# Nanobody design against a bacterial OB-fold protein

The target is a bacterial nucleic acid binding OB-fold protein of the tRNA/helicase type.

Target sequence: MRKRFYSAVFIFLSFVSFLYAEDYITPEQAGNYVGEVKTVCGVVASAKYASHSRGQPTFLNLDRPYPNHIFTVVIWGKDRRKFSHPPESYYKGKRICVEGLIDSYRGVPQIVVRDPLQIAVKN

Starting nanobody, numbered sequentially: EVQLVESGGGLVQPGGSLRLSCAASGFTIRGRIFGWFRQAPGQEREFVAAISRSGDSTDYSDSAEGRFTISRDNAKNTVYLQMNSLKPEDTGVYFCARAFSYRGEYLVSVWGQGTQVTVSS

Modelled complex:
């Protein structure tokens, strides 16, 4: 894999686009991949720590906020201590990528995150 | 425990070379994007290089292009940065990162601790 000077100007743009555009799916696409491990990228449009609910989940909704959410990152209470900061505060409004198994709960695709290594953020 | 550990930094004269290593533990590098970033004192962390999941494609900052080469060895679970023709402006802490690509940017899930590179006569 090597760049070439004068032909590489046009090839550079093509290669970069193909290389990085194919590594993730959007929240809107997630429902097509239930049962698969994927990377889903979007903006955390709303976030909530449901501390009074069974399992004390934290929800991060990508691209569309509650109640019109289309894809949710779920962090169960038992895994919250693995995060250096409260996830609902830390990730809210940020662009993130999440890698994990896509499942579905009540018709909304989700990824359960058990480790902060599954969530990437712009620094 | 998931970790990235950099090594190979040090003091080198202008025009010299260094090879940085980034050993991953707790997960396999296979199928994952990796990058190198650097930070000079008083500045923000800046992109240096990235390598695709397969190793077939690489991306470099303008300052690294032509001088630095990122590579990977999946069997050794290690990512490398070969740095040639080093300049004083290359001085800084170099961080290995497990990355994701999104809309032309690199988002990081795991940072290494960093290794110091100093280019000085």
């Amino acid at each position: 894999m090597r760049k070439r000077f004068y032909s590489a100007v046009f090839i550079f743009l093509s290669f970069v686009s193909f290389l990085y555009a194919e590594d993730y799916i959007t929240p809107e696409q997630a429902g097509n991949y239930v049962g698969e491990v994927k990377t889903v990228c979007g903006v955390v449009a709303s976030a909530k720590y449901a501390s009074h609910s069974r399992g004390q989940p934290t929800f991060l909704n990508l691209d569309r906020p509650y109640p019109n959410h289309i894809f949710t990152v779920v962090i169960w209470g038992k895994d919250r201590r693995k995060f250096s900061h409260p996830p609902e505060s830390y990730y809210k409004g940020k662009r993130i990528c999440v890698e994990g198994l896509i499942d579905s709960y009540r018709g909304v695709p989700q990824i359960v995150v058990r480790d902060p290594l599954q969530i990437a953020v712009k620094n | 425990e998931v970790q990235l550990v950099e090594s190979g930094g040090g003091l080198v004269q202008p025009g010299g070379s260094l090879r940085l290593s980034c050993a991953a533990s707790g997960f396999t590098i296979r199928g994952r994007i990796f990058g190198w970033f650097r930070q000079a004192p008083g500045q923000e962390r800046e992109f240096v290089a990235a390598i695709s999941r397969s190793g077939d494609s690489t991306d470099y900052s303008d300052s690294a292009e032509g001088r630095f080469t990122i590579s990977r060895d999946n069997a050794k679970n290690t990512v490398y940065l070969q740095m040639n023709s080093l300049k004083p402006e290359d001085t800084g802490v170099y961080f290995c990162a497990r990355a994701f690509s999104y809309r032309g940017e690199y988002l990081v899930s795991v940072w290494g601790q960093g290794t110091q590179v100093t280019v000085s006569s």

Every structure and binding effect here is computed rather than measured.

## 1. Arg53→Tyr

Problem: What does Arg53→Tyr do in the binder's CDR2?

Solution: It greatly underperforms the starting baseline in silico. Arg53 forms a salt bridge with target Asp23, whereas the tyrosine design cannot be placed reliably. A bulky ring may fit worse than a flexible chain.

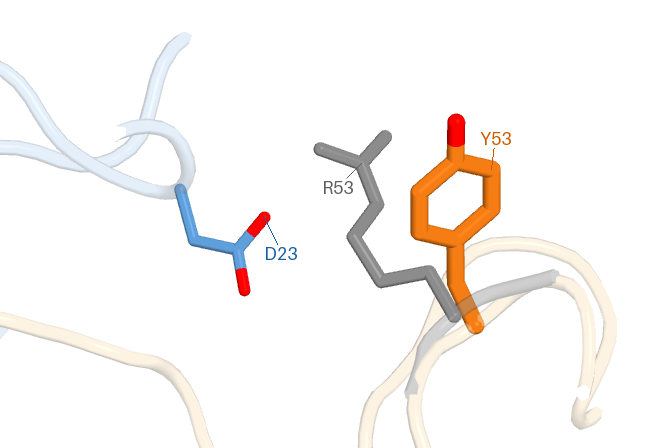
Arg53→Tyr overlaid on the baseline pose, with the old side chain gray, the new one orange and target Asp23 blue. Only one of the repeated predictions is pictured each time, with dashes for its possible hydrogen bonds; the text counts only contacts that most of the models share.

## 2. Arg53→Asn, Tyr106→Asn

Problem: How does the binder fare with Arg53→Asn and, in CDR3, Tyr106→Asn?

Solution: The predicted effect is strongly negative, and the binding position becomes uncertain. Asparagine cannot reproduce the salt bridge to target Asp23, and Tyr106 has no consistent contact to lose, but either change could be responsible.

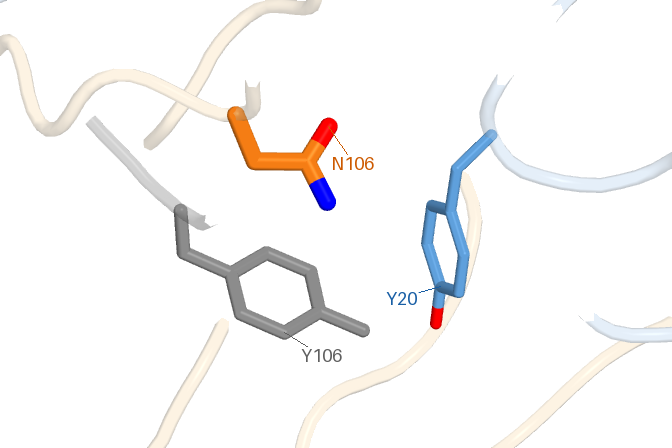
Tyr106→Asn overlaid on the baseline pose, with target Tyr20.

## 3. Tyr106→Arg

Problem: What about the binder change Tyr106→Arg alone?

Solution: Binding is much less likely, by the model, which finds no dependable complex. Since Tyr106 holds no lasting target contact, the contacts do not explain this.

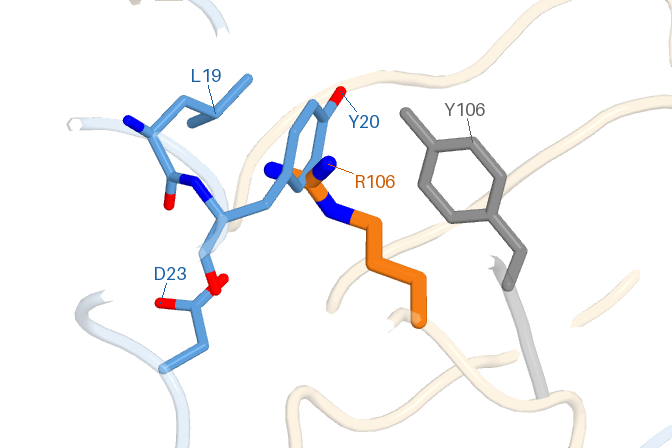
Tyr106→Arg overlaid on the baseline pose, with target Leu19, Tyr20 and Asp23.

## 4. Arg103→Glu

Problem: What happens when Arg103→Glu reverses a CDR3 charge?

Solution: It is expected to enhance affinity and joins the baseline. Arg103 only grazes target Tyr24, while glutamate packs against target Arg95 in a salt bridge, suggesting that charge complementarity matters here. Binder Arg53 also gains a bridge to target Glu99.

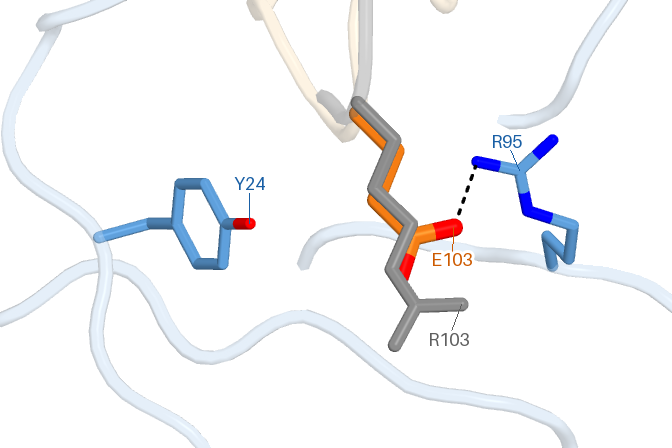
Arg103→Glu with target Tyr24 and Arg95.

## 5. Arg32→Tyr, Ala50→Phe

Problem: What follows from Arg32→Tyr in CDR1 with Ala50→Phe in CDR2?

Solution: The pair is expected to hurt badly. Arg32 brushes target Glu99 and Leu117, and Ala50 brushes target Leu19. With both rings added, the binder's placement is unresolved, which such faint contacts cannot explain.

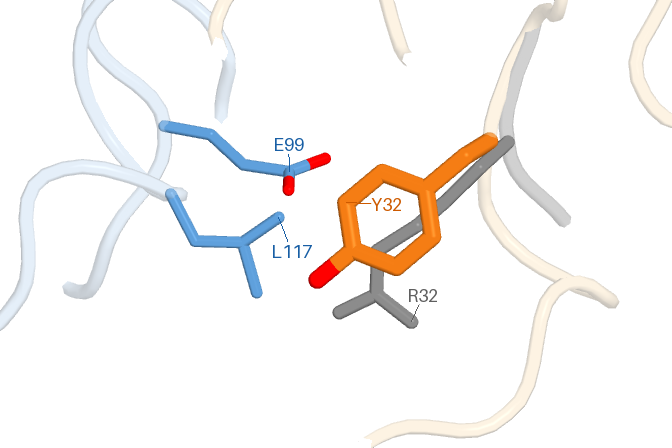
Arg32→Tyr overlaid on the baseline pose, with target Glu99 and Leu117.

## 6. Tyr102→Glu, Leu107→Glu

Problem: How does CDR3 respond to Tyr102→Glu and Leu107→Glu?

Solution: Predicted affinity falls sharply, and no credible complex emerges. Tyr102 lies against target Tyr24, Cys41, Gly42, Arg95 and Cys97, and Leu107 against target Ile96 and Ala120 through Lys122. Burying charges on these partly nonpolar surfaces is probably costly.

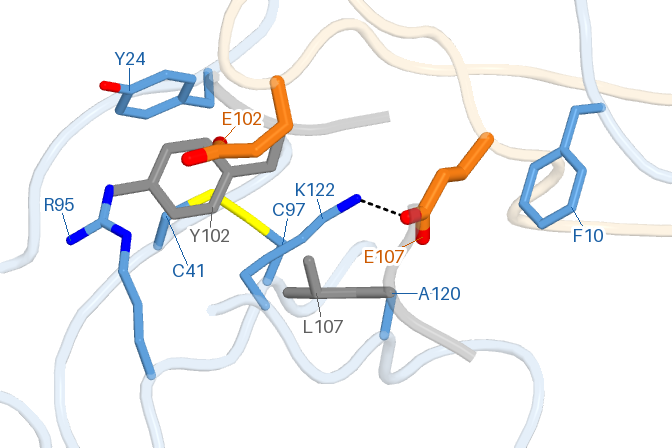
Tyr102→Glu and Leu107→Glu with target Tyr24, Cys41, Arg95, Cys97, Ala120 and Lys122.

## 7. Val108→Asp

Problem: What does Val108→Asp do in CDR3?

Solution: It underperforms severely in silico, leaving the binding mode undefined. Val108 shares a backbone hydrogen bond with target Val121. Aspartate favors extended strands less than valine does and may disturb that pairing.

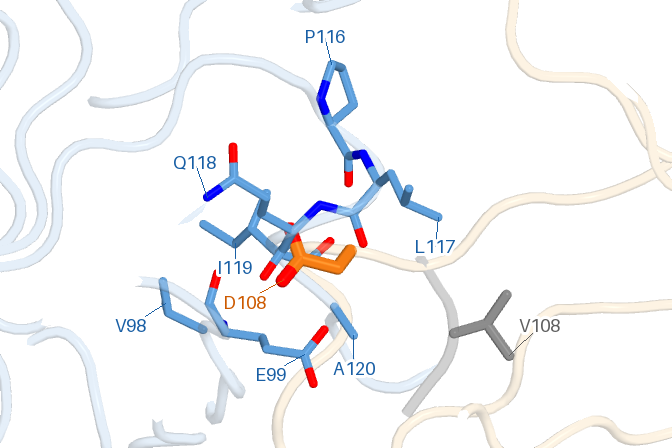
Val108→Asp overlaid on the baseline pose, with target Val98, Glu99 and Pro116 through Ala120.

## 8. Arg98→Lys, Ser109→Phe

Problem: How do Arg98→Lys and Ser109→Phe fare in CDR3?

Solution: They are expected to reduce affinity greatly, and the binder finds no clear position. Both original residues hydrogen-bond to target Leu117's backbone, and Arg98 bridges to target Glu99. Lysine may not serve both partners, or phenylalanine may crowd target Leu117 and Ala120.

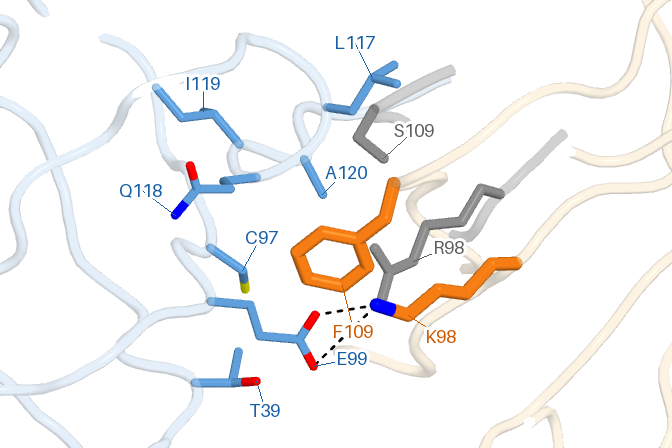
Ser109→Phe and Arg98→Lys with target Glu99 and Leu117 through Ala120.

## 9. Ser101→Gly, Ser109→Thr

Problem: What comes of Ser101→Gly with Ser109→Thr in CDR3?

Solution: By the model, this design is far less likely to bind, and its placement is unreliable. The serines hydrogen-bond to the backbones of target Leu19 and Leu117, respectively. Glycine cannot make that side-chain bond, and threonine's extra methyl may lack room.

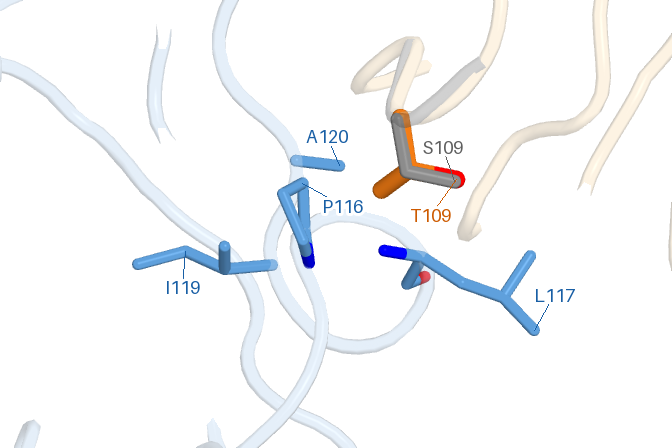
Ser109→Thr overlaid on the baseline pose, with target Leu117 and Ala120.

## 10. Arg53→Met, Glu105→Asp

Problem: What if the binder carries Arg53→Met and, in CDR3, Glu105→Asp?

Solution: The predicted effect is about neutral, so the baseline stays. Methionine rests against target Asp23, giving up arginine's contacts with target Glu22 and Glu99. Aspartate preserves the salt bridges to target Arg95 and Lys122. Positive charge at binder position 53 seems dispensable in this combination.

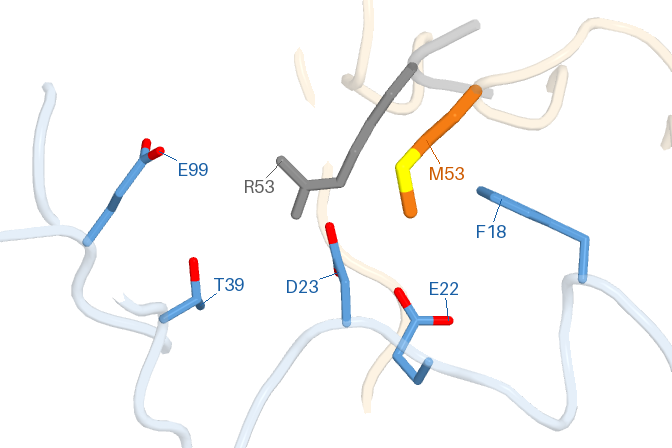
Arg53→Met with target Glu22, Asp23 and Glu99.

## 11. Thr58→Gln

Problem: What does Thr58→Gln do in CDR2?

Solution: It roughly matches the baseline in silico and is not kept. Threonine skims target Leu19 and glutamine makes no persistent contact, suggesting a peripheral position.

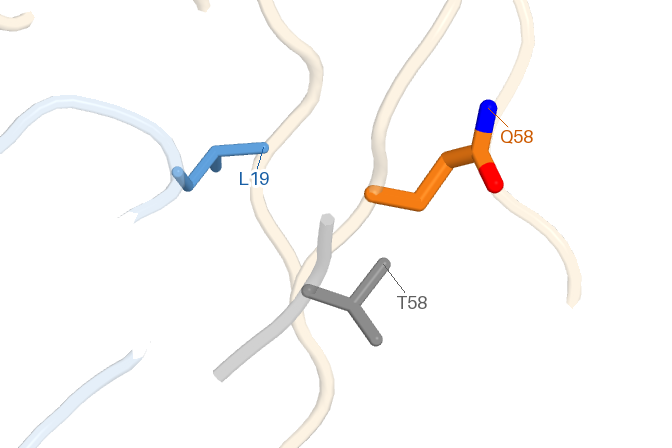
Thr58→Gln with target Leu19.

## 12. Arg32→Leu, Ser109→Ala

Problem: How does the binder fare with Arg32→Leu and Ser109→Ala?

Solution: It outperforms the baseline in silico, and both changes are kept. Position 32 still only grazes the target. Alanine stays against target Leu117 without serine's hydrogen bond, and its smallness may permit a closer fit, though neither change is tested alone.

The binder shifts: its Phe100 gains target Gln118 and Ile119, and its Tyr102 hydrogen-bonds to target Arg95, which loses the bridge from binder Glu103.

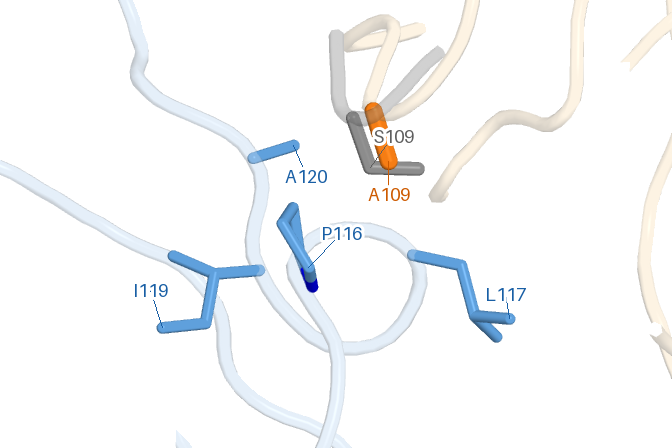
Ser109→Ala with target Pro116, Leu117, Ile119 and Ala120.

## 13. Phe27→His, Phe100→Trp

Problem: What follows from Phe27→His in CDR1 with Phe100→Trp in CDR3?

Solution: A large loss of affinity is expected, with no trustworthy arrangement of the chains. Phe27 touches target Leu117, while Phe100 nestles among target Thr39, Cys97, Glu99 and Gln118 through Ala120. Tryptophan may be too large, or histidine too polar.

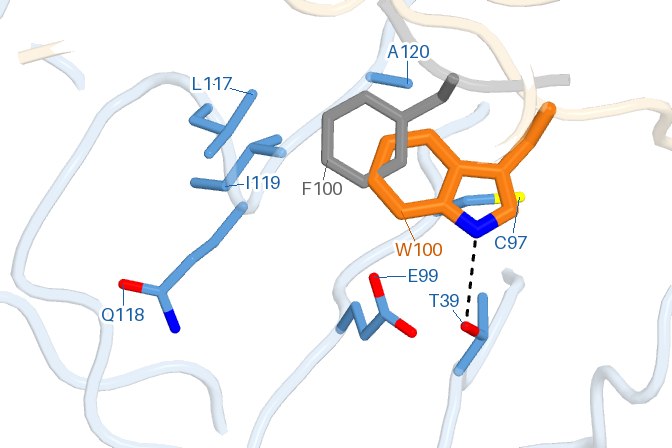
Phe100→Trp with target Thr39, Cys97, Glu99 and Leu117 through Ala120.

## 14. Arg53→His

Problem: How does Arg53→His affect the binder?

Solution: It is expected to hurt considerably. Arginine bridges to target Glu99, whereas histidine scarcely reaches target Asp23. Together with the earlier changes here, this suggests that length and flexibility matter more than charge.

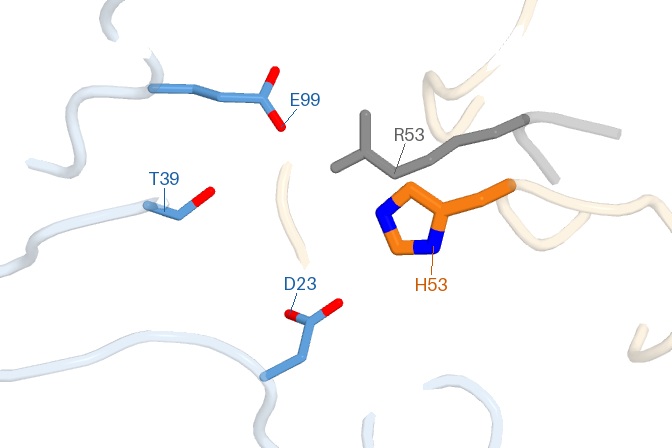
Arg53→His with target Asp23, Thr39 and Glu99.

## 15. Ser101→Asn, Tyr102→Leu

Problem: What do Ser101→Asn and Tyr102→Leu do in CDR3?

Solution: The predicted effect is positive, and both enter the baseline. Asparagine, like serine, touches the target only lightly. Leucine loses tyrosine's hydrogen bond but still covers target Tyr24, Cys41, Arg95 and Cys97, while packing against target Lys122 passes to binder Glu105. Nonpolar bulk seems sufficient here, although either change could supply the gain.

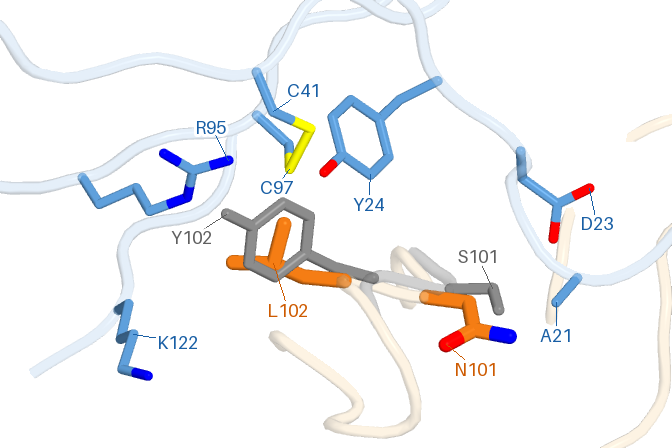
Tyr102→Leu and Ser101→Asn with target Asp23, Tyr24, Cys41, Arg95 and Cys97.

## 16. Phe27→Ile, Ile33→Leu

Problem: How does CDR1 respond to Phe27→Ile and Ile33→Leu?

Solution: The design underperforms markedly in silico. Position 27 still meets target Leu117, but position 33 trades packing against target Asp23 for a glancing contact with Glu22. The binder shifts, losing contacts that include its Arg53 hydrogen bond to target Thr39. Both changes preserve hydrophobicity, so shape probably matters.

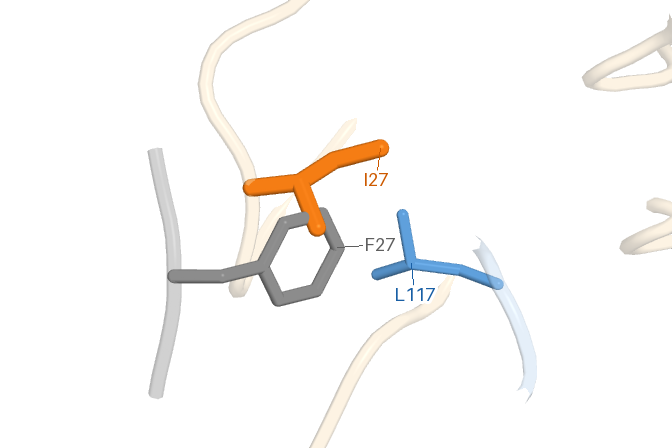
Phe27→Ile with target Leu117.

## 17. Phe27→Pro, Val110→Ala

Problem: What comes of Phe27→Pro in CDR1 with Val110→Ala in CDR3?

Solution: Binding is less likely, by the model. Proline keeps target Leu117 and adds Asp115, but alanine retains little of valine's packing against Leu117. The binder shifts, and target Glu99 exchanges salt bridges from binder Arg53 and Arg98 for CDR1 backbone hydrogen bonds, apparently a poor trade.

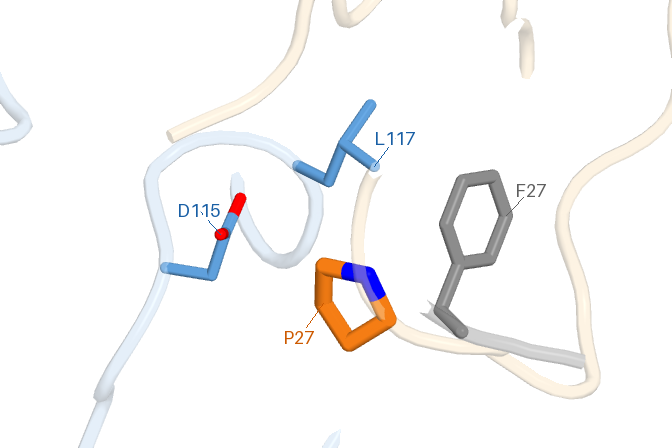
Phe27→Pro with target Asp115 and Leu117.

## What the predictions favor

Design 15 is the best overall and far outperforms the start in silico. It carries Arg32→Leu, Ser101→Asn, Tyr102→Leu, Arg103→Glu and Ser109→Ala.

Final sequence: EVQLVESGGGLVQPGGSLRLSCAASGFTIRGLIFGWFRQAPGQEREFVAAISRSGDSTDYSDSAEGRFTISRDNAKNTVYLQMNSLKPEDTGVYFCARAFNLEGEYLVAVWGQGTQVTVSS

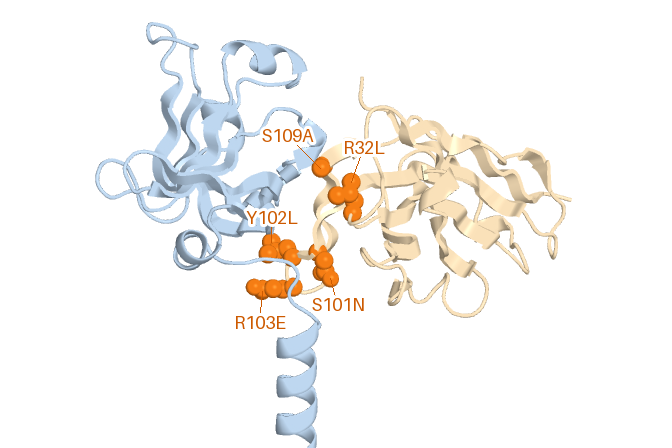
The final complex, with the target pale blue, the binder pale orange and side chains that differ from the start as orange spheres.

The predictions favor a nonpolar CDR3 core, with binder Phe100 and Leu102 covering the target strands around Cys97. Binder Val2, Phe27, Val110 and a small residue at 109 surround the target's helical Leu117.

Around this core, they favor long side chains at binder positions 53 and 98, where arginines reach target Glu99, and acidic ones at 103 and 105, near target Tyr24 and Lys122.

They disfavor rings at binder position 53, arginine at 106 and aspartate at 108. Paired changes argue, less certainly, against acids at 102 and 107, extra bulk at 100 and 109, and reshaping Phe27 and Ile33.